Interviewer: The target is a DUF6876 family protein from Pseudomonadota, possibly a single domain of it, and the starting design is a 64-residue minibinder.

Target: MISTEDLRHELAHCTGSENWYKHSLTALVYTDGVKLFAEKAGAYWLLDIVGTEMLKLVRGDDRFASITMTVTEGNKVVIVARQVDANGDDVTTYTKPIEYTDCPVGEWKFFLINDGEQIVMLLISEY

Starting design: MTLEEKIEKAMRFMKEEMELTDEQAEEAKKRVKEYLEENGFDFKSKKASQAEIKKIFLIEARKL

How does the binder sit?

Designer: It meets the target with its first and third helices. From helix 1, F13 lies against the target's R82, Q83, V84 and D90, while E17 reaches the target's S66, R82 and K109. From helix 3, K54, K55 and L58 gather around the target's F64, and R62 reaches its C-terminal end. These structures are computed, as is every verdict on whether a substitution strengthens, weakens or maintains binding. We call the best design so far the template, and each new design is made from it and compared with it.

Interviewer: What happens with L58->Q, in helix 3?

Designer: It comes out behind in the prediction. The leucine rests against three aromatic target residues, F64, F111 and Y127, whereas the glutamine design has no reliable placement. A polar amide is probably a poor partner for those rings, since burying it costs hydrogen bonds to water.

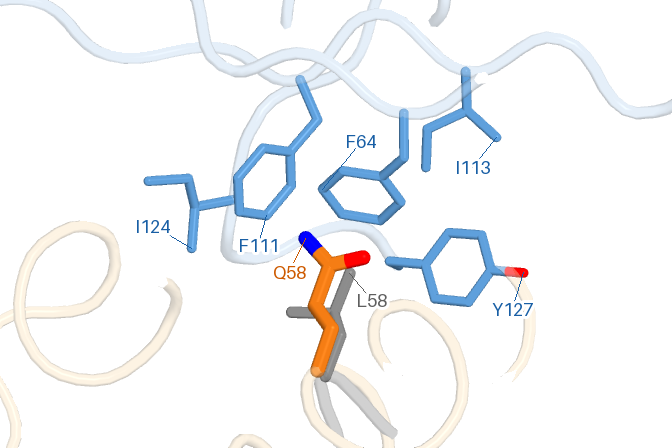
L58->Q, laid onto the earlier design's pose, near target F64, F111 and Y127, with the old side chain gray, the new one orange and target residues blue. These views use one predicted model apiece and draw its polar contacts as dashes; the text follows the consensus of the predictions, so the two can differ.

Interviewer: And R62->F, near the end of that helix?

Designer: The calculation disfavors it. The arginine hydrogen-bonds to the backbone of the target's T15, S125 and Y127, and lies against the latter two. Phenylalanine has no side-chain donors to make those bonds, which may be why the model cannot settle on a pose.

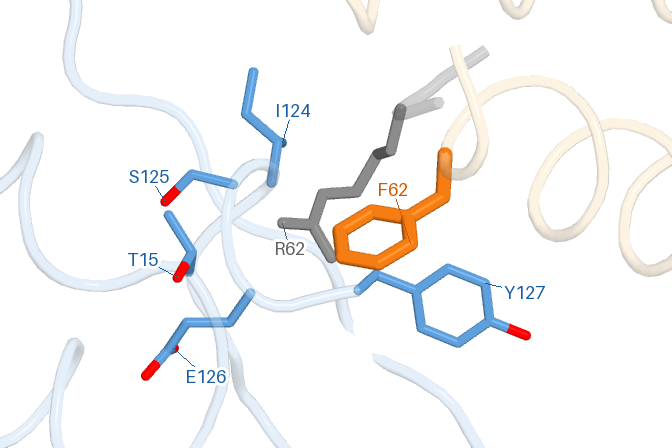
R62->F beside target T15, S125 and Y127.

Interviewer: How does A51->K fare?

Designer: This design falls behind in the prediction. The alanine's methyl group nestles against the target's R63 and F64. With lysine the docking is uncertain, so I can only infer that a long side chain is hard to accommodate there.

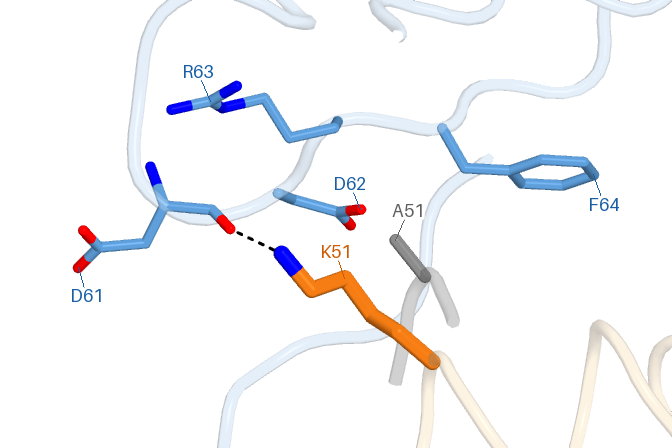
A51->K near target D62, R63 and F64.

Interviewer: What about I59->K?

Designer: It comes out ahead in the prediction and becomes the template. Both side chains touch the target's Y127, since lysine's hydrocarbon stem can lie against a ring too. No new contact appears, and the binder's R62 stops leaning on target S125, so the contacts don't explain the gain.

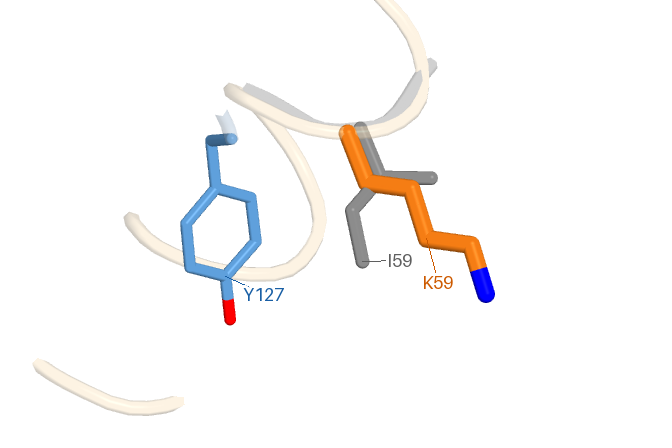
I59->K next to target Y127.

Interviewer: What does K55->V do?

Designer: It is disfavored by the calculation. The lysine extends along the target's F64, I113 and Y127, while the valine design finds no dependable position. Valine is hydrophobic, but it may be too short to span that surface, and its branching close to the backbone suits helices poorly.

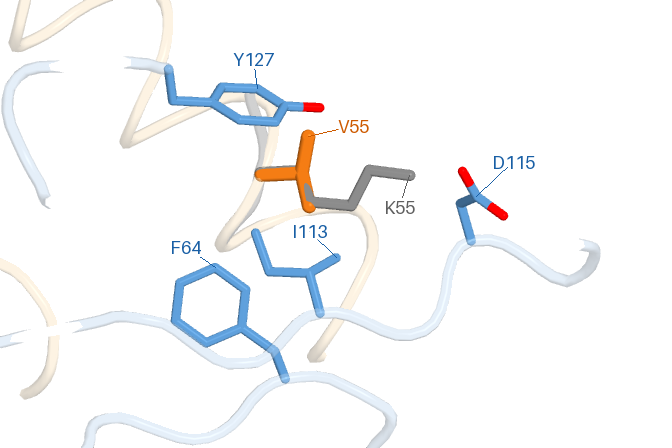
K55->V among target F64, I113 and Y127.

Interviewer: Over in helix 1, what of F13->L?

Designer: That lands far behind in the prediction. In the template, the phenylalanine touches the target's F64, R82, Q83, V84 and D90. Leucine leaves the binding arrangement unresolved. It keeps the oily character but lacks the broad, flat ring, so shape seems to matter here.

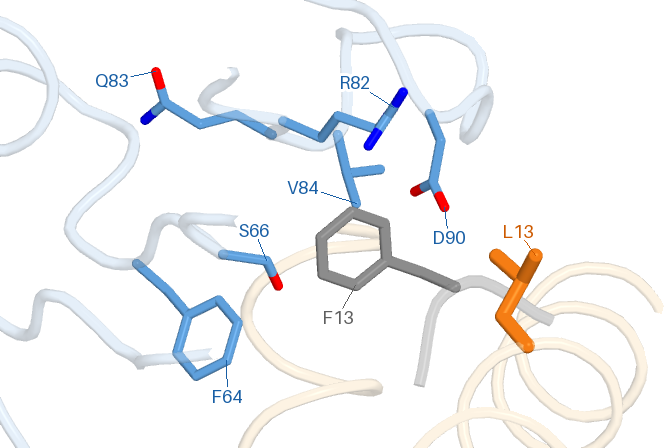
F13->L with target F64, R82, Q83, V84 and D90.

Interviewer: How about E16->K?

Designer: It comes out about level, so the template stays. The glutamate forms a salt bridge with target R82 but sits near the like-charged D90. Lysine gives up the bridge and brings its own positive charge near R82, while the binder's K54 loses touch with target V84. Apparently that salt bridge is worth little overall, perhaps because D90 offsets it.

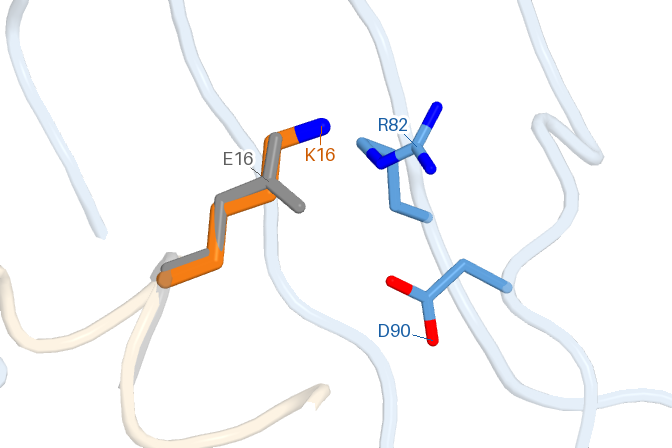
E16->K near target R82 and D90.

Interviewer: And F13->Y?

Designer: The calculation strongly disfavors it. Tyrosine adds only a hydroxyl to the ring that sits among the target's F64, R82, V84 and their neighbours, yet no trustworthy pose emerges. The site may have neither room nor a partner for that group. Together with the leucine result, this suggests a close fit to phenylalanine.

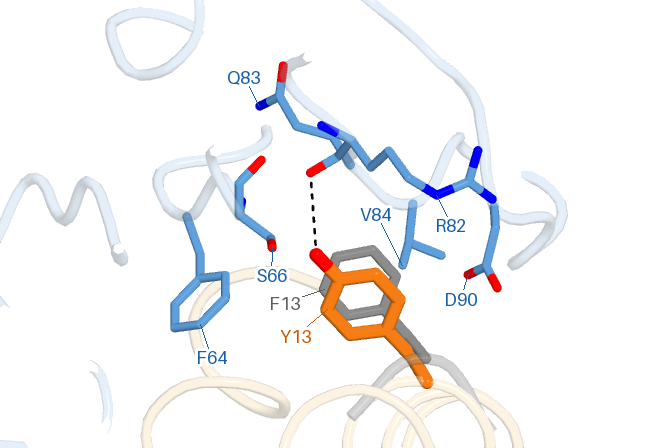
F13->Y with target F64, R82, Q83, V84 and D90.

Interviewer: What is the outcome for E17->K?

Designer: It drops far behind in the prediction. This glutamate rests on the target's S66, hydrogen-bonds to it and pairs with R82. The lysine design cannot be placed with any certainty. Reversing the charge probably turns attraction into repulsion, with the target's K109 also nearby. The same substitution is neutral one position earlier, so neighbouring glutamates can have very different roles.

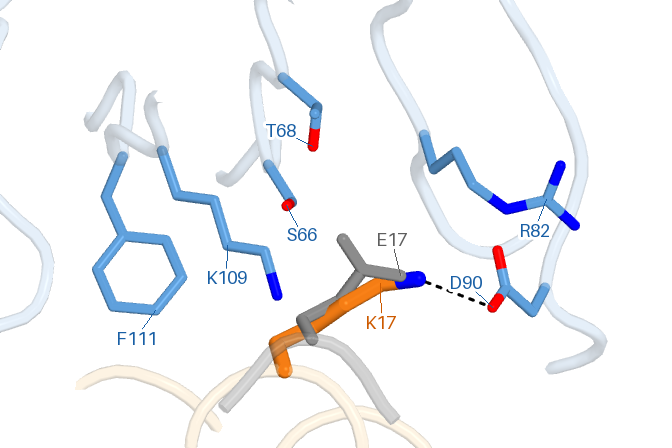
E17->K near target S66, R82 and K109.

Interviewer: Back in helix 3, how does L58->F do?

Designer: The prediction puts it behind the template. Phenylalanine keeps the leucine's contacts with target F64, F111 and Y127 and adds I113, but helix 1 rearranges its contacts. The binder's M14 leaves F111, its M18 moves from target I124 to F111 and Y127, and its K9 gains a hydrogen bond to the backbone of target N87. The larger ring may disturb the surrounding fit by more than the extra contacts repay.

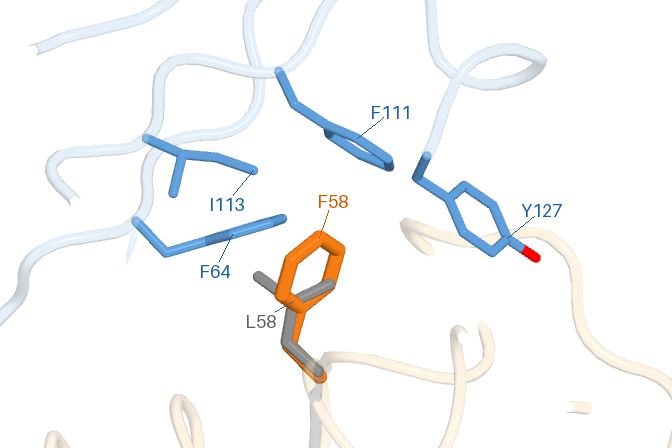
L58->F with target F64, F111, I113 and Y127, the old binder laid onto the new pose.

Interviewer: What about K9->A, in helix 1?

Designer: It is strongly favored by the calculation and becomes the template. In the outgoing template, the lysine's only steady contact is with the target's G88, and alanine keeps it. The contacts therefore leave the gain unexplained. Possibly a small, helix-friendly residue sits more easily against that part of the target than a long, flexible one.

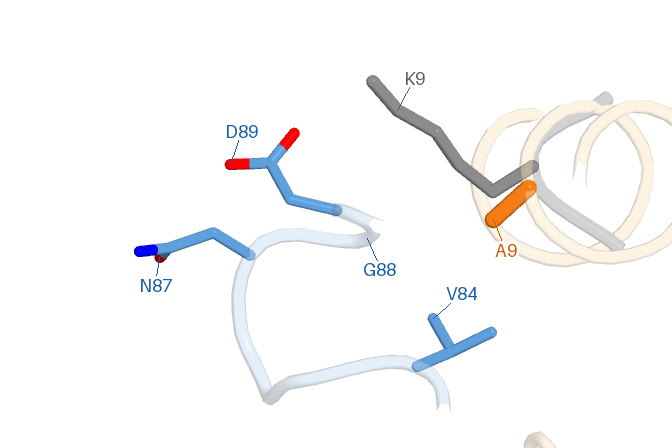
K9->A near target V84, N87, G88 and D89.

Interviewer: And E60->Q, in helix 3?

Designer: The prediction is essentially unchanged, and we keep the template. Neither side chain makes lasting contact with the target, which fits the indifference to removing this charge.

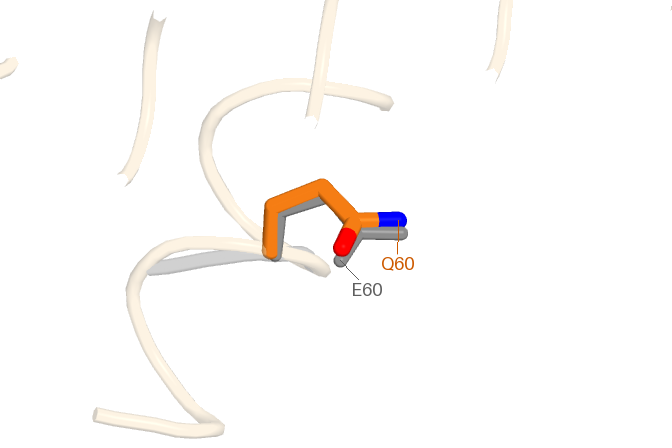
E60->Q, with no target residue close enough to be drawn.

Interviewer: What does E16->N give?

Designer: A tie in the calculation, so it isn't carried forward. In the current template the glutamate only grazes target R82, and asparagine has no persistent target contact. The binder's K54 also slips off target V84. There seems to be little to lose by dropping this acid.

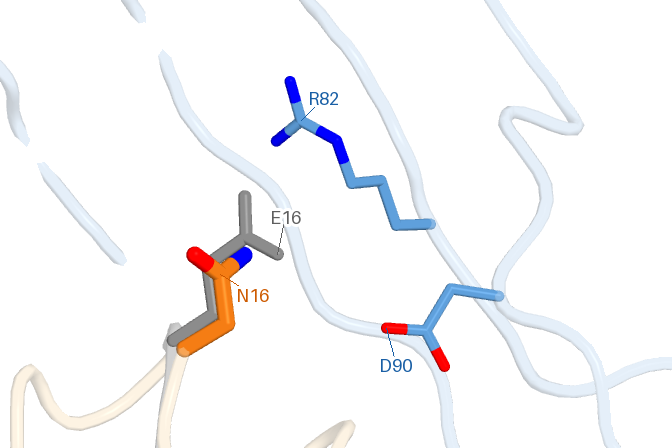
E16->N near target R82 and D90.

Interviewer: How does A51->L turn out?

Designer: It comes out well behind in the prediction, a large setback. Alanine touches the target's R63 in this template, and leucine touches both R63 and F64, so added contact is no guarantee of improvement. With lysine also disfavored, the likely common problem is bulk, which could keep helix 3 from seating properly.

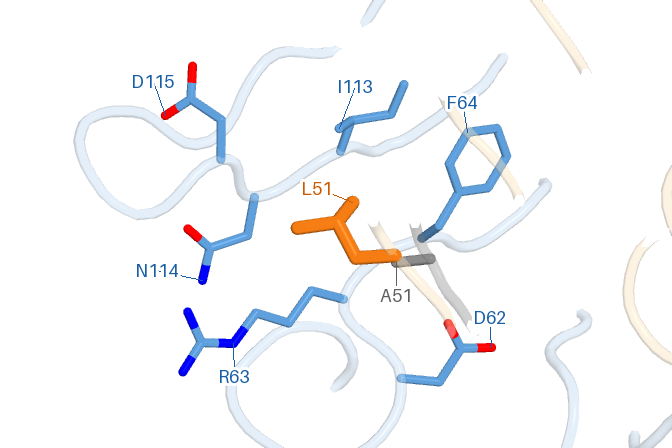
A51->L near target D62, R63, F64 and I113.

Interviewer: And E16->R?

Designer: The calculation favors it, making this the new template. Where the glutamate only brushes target R82, arginine lies against target D90 and forms a salt bridge with it, despite the like charge of R82 nearby. The binder's F13 also gains contact with target S66, while its E17 loses the bridge to R82. Lysine makes no bridge to D90 and brings no gain, so arginine's reach and broad guanidinium group probably matter beyond charge alone.

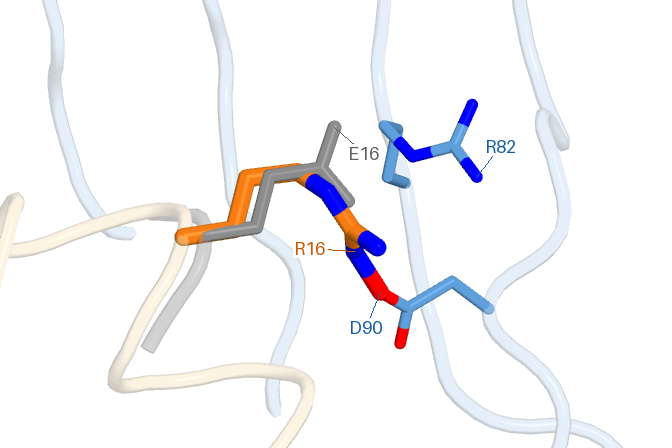
E16->R near target R82 and D90.

Interviewer: What happens with Q50->M, in helix 3?

Designer: It finishes about even in the prediction, and the glutamine stays. Both residues touch the target's V84, and methionine also reaches D62. The position seems to accept either a polar or a nonpolar side chain of this length.

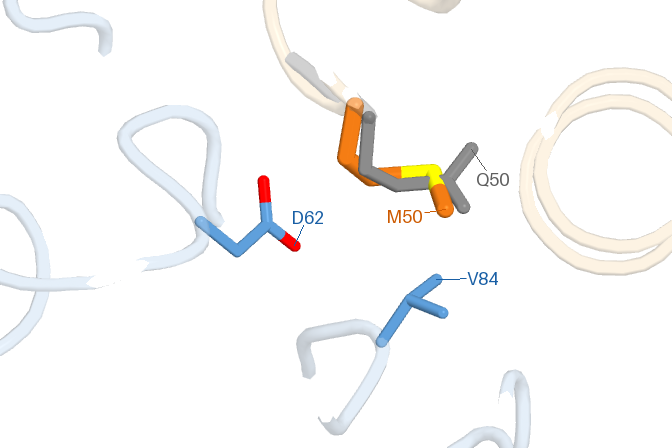
Q50->M beside target D62 and V84.

Interviewer: What about K55->Y?

Designer: That design is disfavored by the calculation. Lysine lies against target F64 and Y127 in this template. Tyrosine keeps F64 but exchanges Y127 for I113. Since valine also falls behind, the site may prefer lysine's long, flexible stem or its positive charge, and these designs can't separate the two.

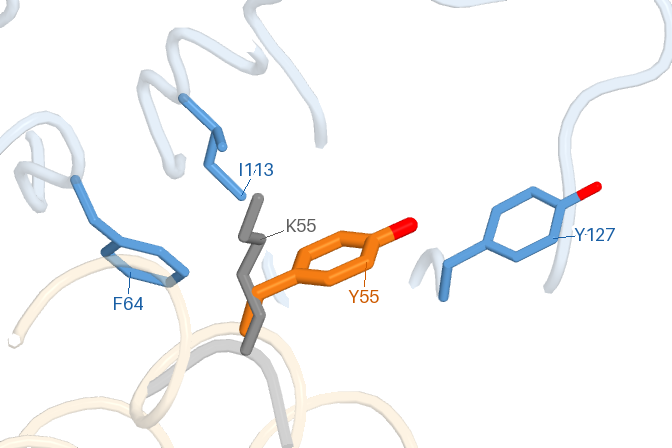
K55->Y among target F64, I113 and Y127.

Interviewer: And L58->I?

Designer: The calculation finds little difference, so leucine stays. Isoleucine touches the same target rings, F64, F111 and Y127. Elsewhere, the binder's A9 and Q50 pick up target V84 and D62 respectively, while its R62 shifts a hydrogen bond from the backbone of target S125 to that of I124 and stops resting on Y127. Set beside glutamine and phenylalanine, this suggests that a medium-sized aliphatic residue suits the site.

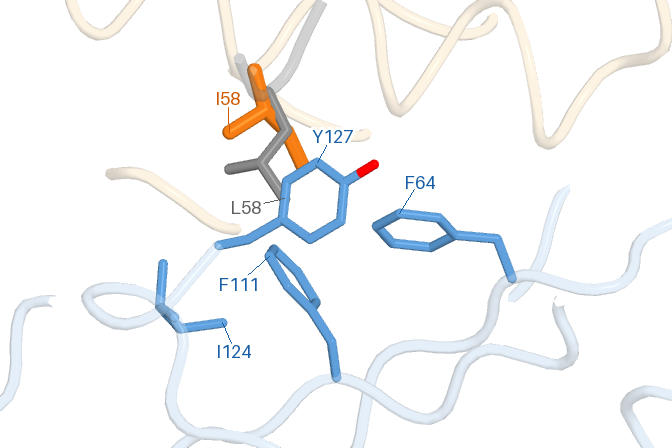
L58->I with target F64, F111, I124 and Y127.

Interviewer: Which design is best overall?

Designer: The one carrying K9->A + E16->R + I59->K. It comes out far ahead of the start in the prediction, with a confidently modelled interface, though whether it really binds is unknown.

Its sequence is: MTLEEKIEAAMRFMKREMELTDEQAEEAKKRVKEYLEENGFDFKSKKASQAEIKKIFLKEARKL

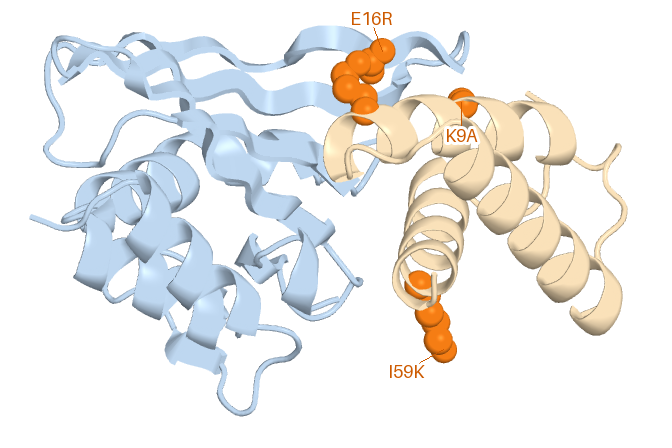
The whole final complex, with the target pale blue, the binder pale orange and the side chains changed by K9->A + E16->R + I59->K as orange spheres.

Interviewer: So what does this target want from a binder?

Designer: The predictions favor a closely fitted core around the target's F64. That means phenylalanine at binder position 13, leucine or isoleucine at 58, lysine at 55 and a small residue, alanine, at 51. The binder's M14 and K54 also touch F64, though no substitution tests them.

Around that core, they favor glutamate at binder position 17, which meets target S66 and K109 in the final model, arginine at 16 to pair with target D90, and arginine at 62 to hydrogen-bond to the target's backbone. Alanine at 9 and lysine at 59 are preferred for reasons the contacts leave open, while 50 and 60 tolerate the substitutions tried.

The predictions weigh most heavily against leucine or tyrosine at 13, a charge reversal at 17 and added bulk at 51. They also advise against glutamine or phenylalanine at 58, valine or tyrosine at 55, and trading the hydrogen-bond donors at 62 for a nonpolar ring.